The site on this TIGR02444 family protein poses a problem of mixed chemistry: its largely helical surface sets aromatic and aliphatic side chains among acidic and basic ones. A binder, here a nanobody, must cover the nonpolar parts without stranding charges away from water.

Target sequence: MNLLNGDDFWLFACDLYSKGDMQTRLLDYQNQQGKNVNLCLLLYYLDSLNLAISQAQLNELEQSIREFDQQVLKPLRATRAYLKANQTEIADYAVIRKELLSAELKLEKQQQQMLVEKMNTLTLEPNSRATNVMLYVGEL

Starting nanobody: QLQLVESGGGLVQAGGSMRLSCAASRNDEFILMGWHRQAPGKQRELVAKIIRTRTDYADSVKGRFTISRDNTKNTVYLQMNSLKVEDTAVYYCAAHTGFYFPFYWGQGTQVTVSS

All structures and changes in binding are computed predictions, and none has been checked by experiment. Numbering is sequential along each chain and follows no antibody scheme. Each design is made from, and compared with, the template, meaning the best design so far.

## Design 1: D28Y and F99H

In CDR1, D28 forms a salt bridge with target R97, while F99 in CDR3 nestles among target W10, A13, C14, Y17 and L41. According to the structural model, editing both greatly decreases binding. The variant cannot be placed reliably, but losing a charge pair and putting polar histidine in a hydrophobic pocket are both plausible costs.

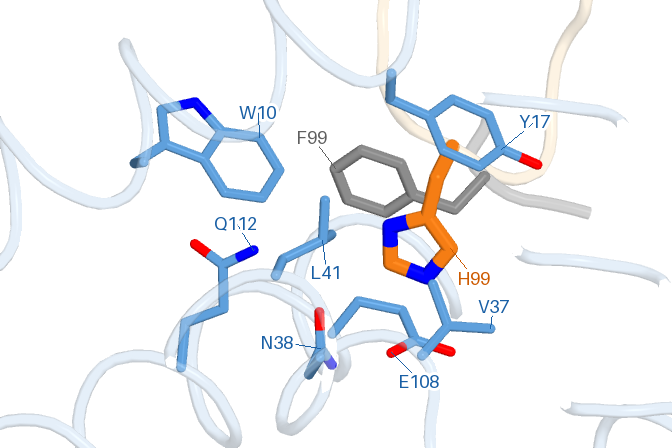
F99H beside target W10, Y17 and L41, with the old side chain gray, the new one orange and target residues blue. Dashes in these pictures mark polar contacts in a single prediction; the text goes by what most predictions agree on, which may be fewer bonds.

## Design 2: E29L and I51F

The binder's E29 hydrogen-bonds to target S102 and touches L105, and I51 in CDR2 rests against target L11, C14 and D15. What follows from these edits is a severe predicted impairment of binding. The geometry is uncertain, though leucine forfeits the hydrogen bond and phenylalanine may crowd the helix.

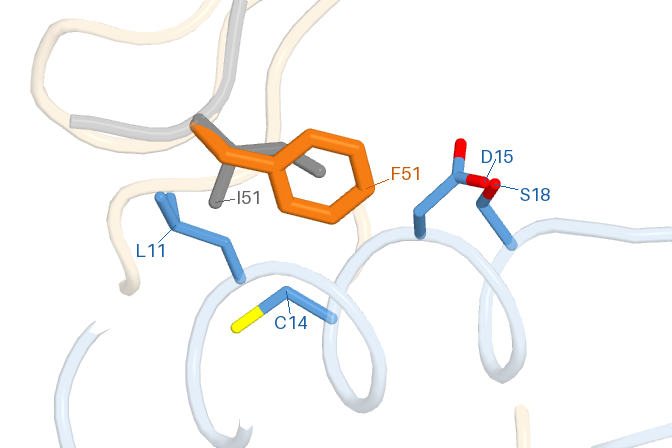
I51F, laid onto the earlier design's pose, near target L11, C14 and D15.

## Design 3: D28Q and E29R

These edits remove the CDR1 acids that meet target R97 and S102. Under them, predicted binding is worse. No dependable structure results, but a more positive loop probably suits this basic stretch of the target poorly.

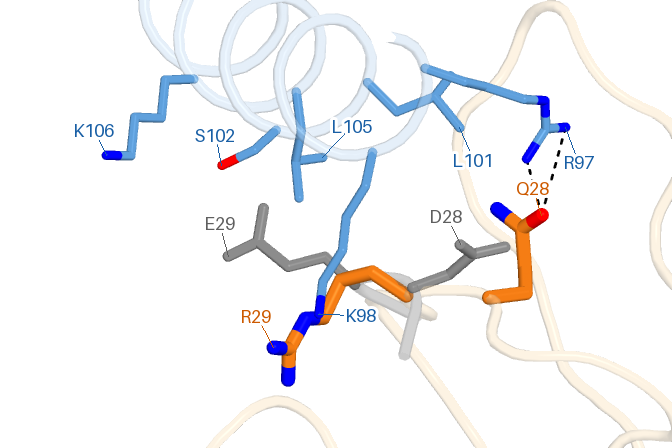
D28Q and E29R facing target R97, K98, S102 and K106.

## Design 4: D28E and Y100W

One edit lengthens the acid paired with target R97. The other replaces a CDR3 tyrosine that hydrogen-bonds to target Q30 and R77. The variant is modelled as strongly affinity-reducing. Its contacts are unresolved, although the altered reach or the missing hydroxyl could be responsible.

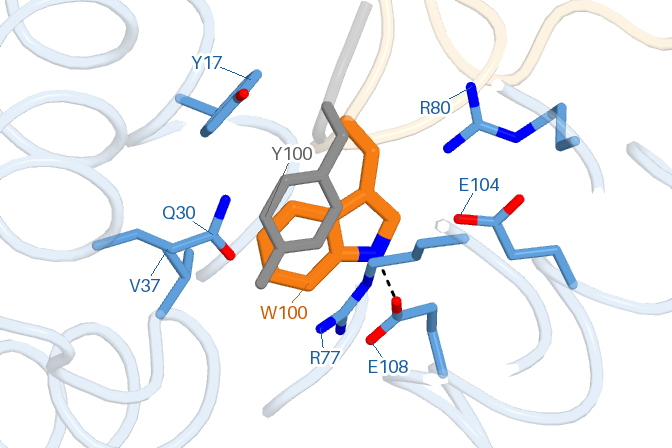
Y100W among target Q30, V37, R77 and E108.

## Design 5: I31P and R54L

In CDR1, I31 lies against target W10, C14 and L105, and R54 in CDR2 meets target L11. Where these edits are made, predicted affinity is roughly preserved, and the template stays. Proline gives up only C14 and leucine still reaches L11, suggesting that enough nonpolar contact survives.

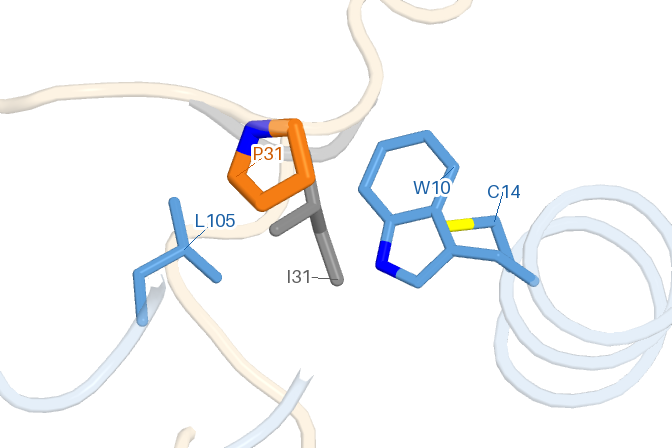
I31P beside target W10, C14 and L105.

## Design 6: F101H and F103T

In CDR3, F101 leans on target R80 and L101, and F103 on target S18. For these edits, the model expects binding to rise, and both enter the template. Histidine keeps that packing, while threonine grazes target Q23. Nearby, binder F99 reaches target E108 and the Y100 backbone bonds to target Y17, so smaller, polar residues may let the loop settle.

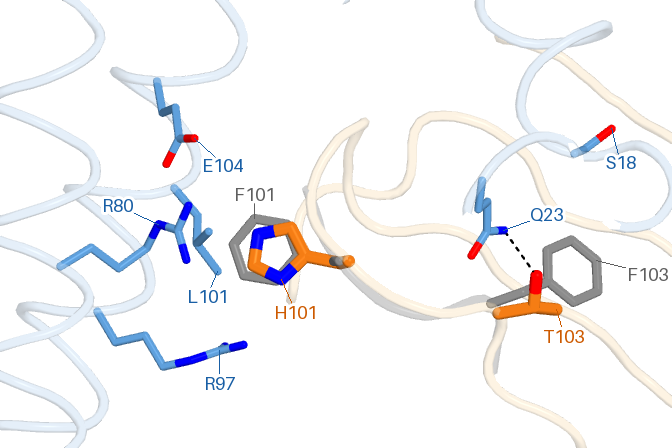
F101H and F103T with target S18, Q23, R80 and L101.

## Design 7: N27T and R54H

The backbone of N27 in CDR1 bonds to target K98, and binder R54 now only brushes target L11. In the model, these edits leave binding essentially unaffected, and neither is retained. Threonine bonds to K98 and histidine rests on L11, apparently a near-even exchange, though binder F99 loses target E108.

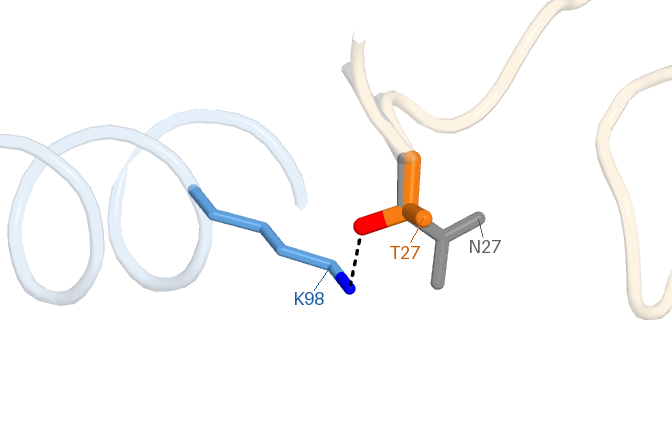
N27T next to target K98.

## Design 8: I51V and F99M

The binder is changed by shortening I51, which covers target L11, C14 and D15, and removing the F99 ring from its pocket. The predicted consequence is much weaker binding. Without a trustworthy pose, one can only suspect that hydrophobicity is insufficient when the shape differs.

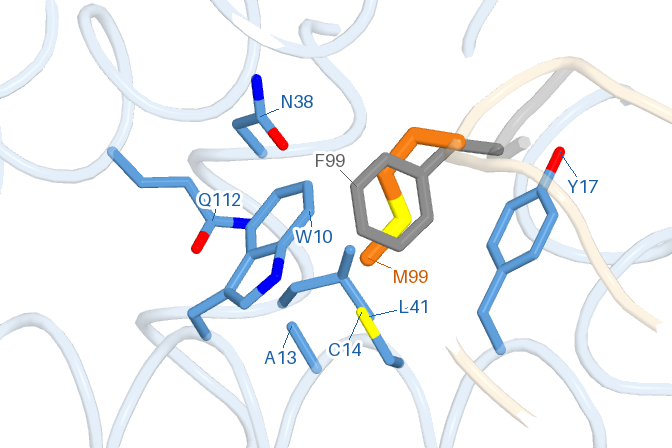
F99M among target W10, A13, C14, Y17 and L41.

## Design 9: L32V and R52E

In CDR1, L32 touches target S18, while R52 in CDR2 sits near the like-charged target K109. Under these edits, computed binding is better, and both are carried forward. Valine adds contact with target C14. Glutamate pairs with K109, bonds to target W10 and touches L11. Closer packing or complementary charge could explain the gain.

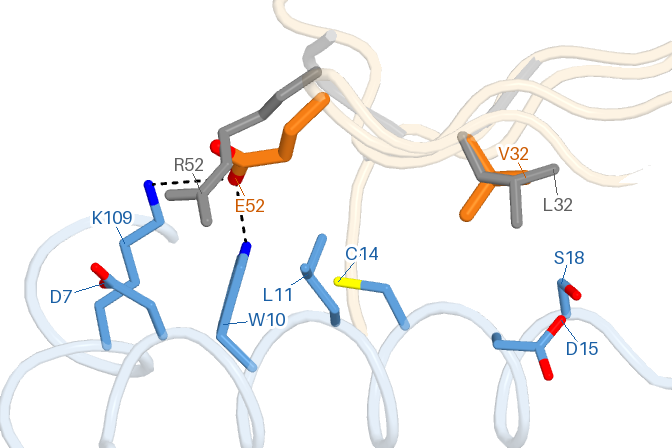
R52E and L32V with target W10, C14, S18 and K109.

## Design 10: K49H and P102N

The binder's K49, in CDR2, forms a salt bridge with target D15, and P102 in CDR3 skims target Q23. This variant is predicted to reduce affinity sharply. Histidine hydrogen-bonds to D15 without the salt bridge, asparagine makes only glancing contacts, and packing on target S18 thins. The lost charge or a floppier loop may be to blame.

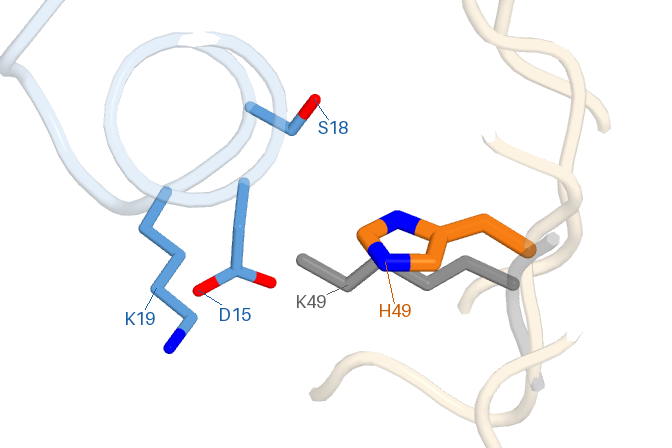
K49H near target D15, S18 and K19.

## Design 11: E29I and Y100D

In this template, E29 engages target S102 and K106, and Y100 spans target L27, Q30, V37, R77 and E108. With both replaced, modelled affinity falls. Isoleucine merely touches S102. Aspartate bonds to Q30 and pairs with target R80 but approaches the acidic E104, probably poor compensation for the ring's packing.

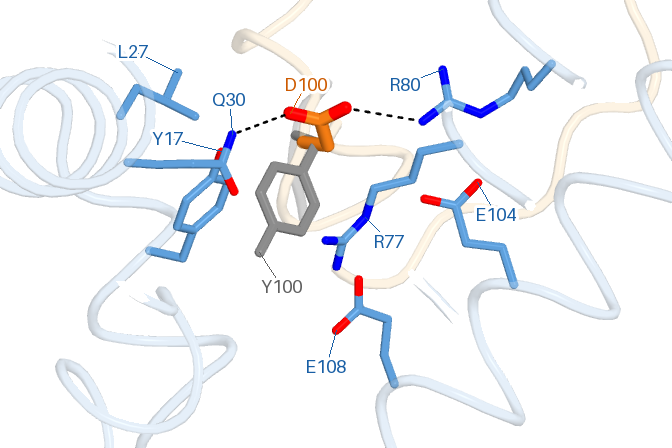
Y100D among target Q30, R77, R80 and E104.

## Design 12: N27S and F99R

Binder N27 lies against target K98, and F99 fills the pocket beside target W10. For these edits, the model expects binding to fall steeply. Serine bonds to K98. Arginine bonds to target N38 but abandons most of the pocket and nears target R77, suggesting repulsion as well as lost packing.

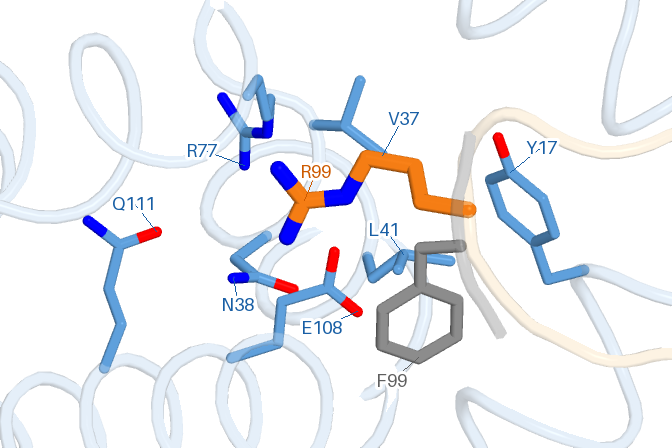
F99R beside target Y17, N38, R77 and E108.

## Design 13: E52R and H96I

One edit restores arginine in place of the glutamate paired with target K109. The other replaces a CDR3 histidine touching target S18. According to the model, the pair greatly increases binding, and this becomes the template. Isoleucine covers target Y17 and S18, while binder Y100 and H101 gain hydrogen bonds. Since arginine again faces a like charge, better seating of CDR3 is the likelier cause, although neither edit is tested alone.

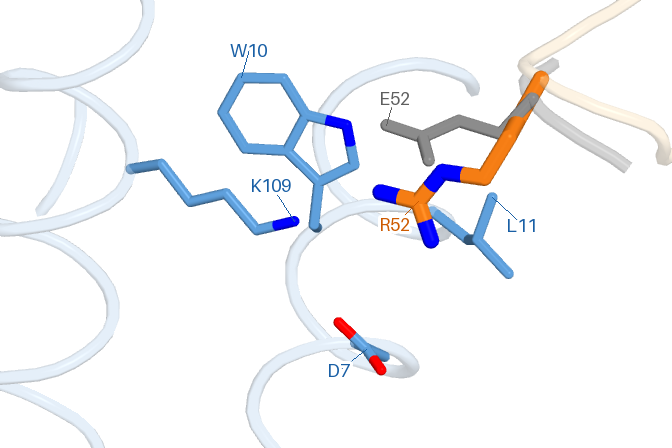
E52R near target W10, L11 and K109.

## Design 14: K49D and F99Y

The binder is changed by reversing the charge that meets target D15 and adding a hydroxyl to the pocket-filling ring. A large predicted impairment of binding follows. Tyrosine keeps the packing and bonds to target Q112 and the C14 backbone, but aspartate sits close to D15 and probably repels it.

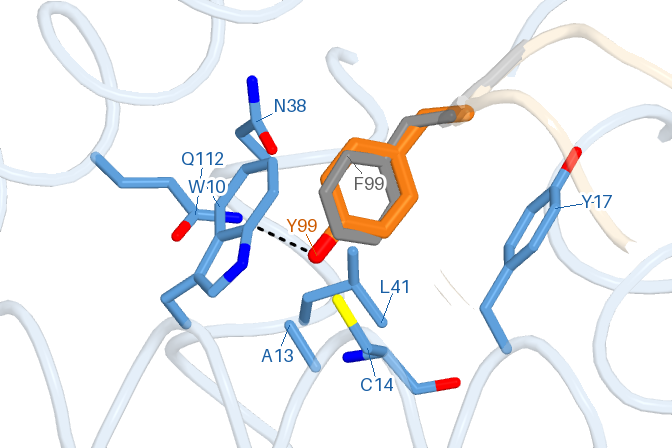
F99Y among target W10, C14, Y17 and Q112.

## Design 15: N27Q and F99Y

The same pocket edit now accompanies a change to N27, whose backbone bonds to target K98. Under this pairing, predicted binding is worse. Glutamine scarcely reaches K98, and tyrosine again bonds to target Q112, perhaps without repaying the burial of its hydroxyl. The milder loss than in design 14 suggests that K49D carries its own cost.

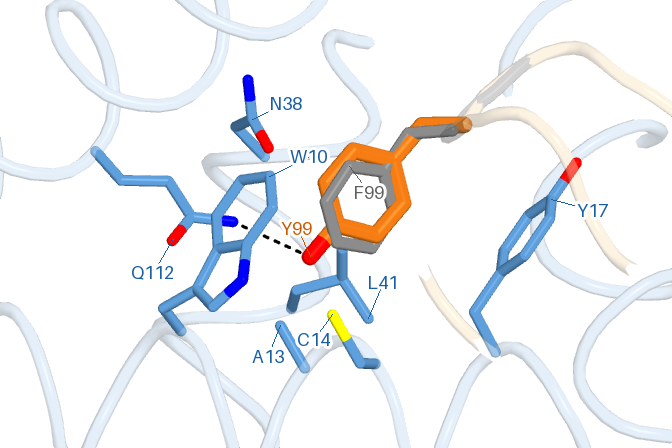
F99Y with target A13, Y17, L41 and Q112.

## Design 16: I96H and P102G

Binder I96 covers target Y17 and S18, whereas P102 hardly meets target Q23. The variant is computed to be strongly affinity-reducing. Histidine bonds to Q23 but leaves Y17, glycine stays peripheral, and binder Y100 and H101 lose hydrogen bonds. Nonpolar packing, proline's rigidity or both may hold CDR3 in place.

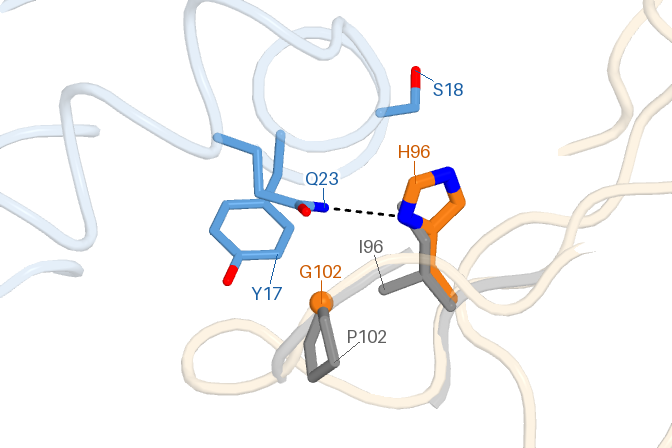
I96H and P102G beside target Y17, S18 and Q23.

## Design 17: I51M and F99R

Binder I51 and F99 cover neighbouring patches around target C14. Where both are edited, predicted affinity drops sharply. Methionine loses target L11, and binder Y100 loses its bond to target R77. Arginine keeps most pocket contacts this time, so burying its charge is a likely penalty.

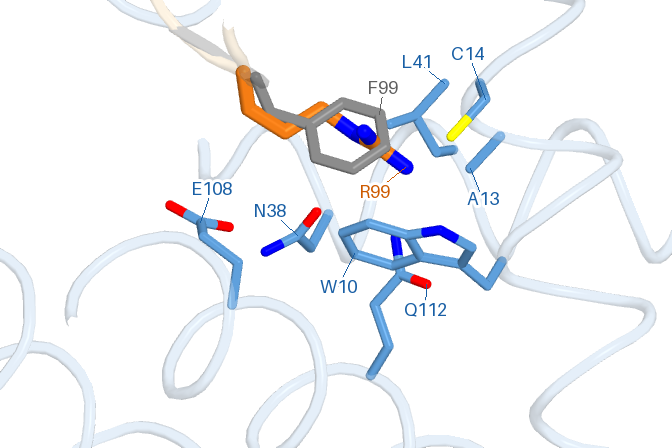
F99R among target W10, A13, C14, L41 and E108.

## What the predictions favor

The best design is design 13, which carries L32V, H96I, F101H and F103T and is predicted to bind far better than the starting nanobody, with a confidently modelled interface.

Final sequence: QLQLVESGGGLVQAGGSMRLSCAASRNDEFIVMGWHRQAPGKQRELVAKIIRTRTDYADSVKGRFTISRDNTKNTVYLQMNSLKVEDTAVYYCAAITGFYHPTYWGQGTQVTVSS

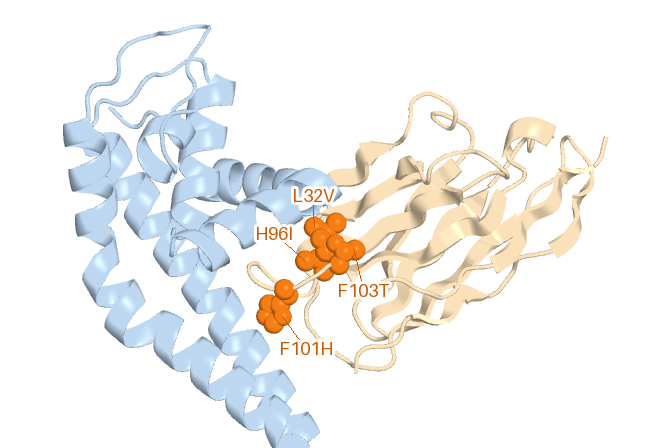
The final complex, with the target pale blue, the binder pale orange and side chains that differ from the start as orange spheres.

Because edits come in pairs, preferences at single positions remain inferences. The predictions favor an interface centred on CDR3: phenylalanine at 99 in the pocket lined by target W10, Y17 and L41, tyrosine at 100 against target Q30 and R77, an aliphatic residue at 96, proline at 102, and smaller polar residues at 101 and 103. Around this core, they favor branched hydrophobes at binder positions 32 and 51, lysine at 49 for target D15, and acids at 28 and 29 for target R97 and K106. Binder positions 27, 31 and 54 appear more tolerant, and a salt bridge at 52 is dispensable. The predictions disfavor polarity or charge in the pocket, loss of the favored charge pairs, and a loosened CDR3, even when new hydrogen bonds appear in return.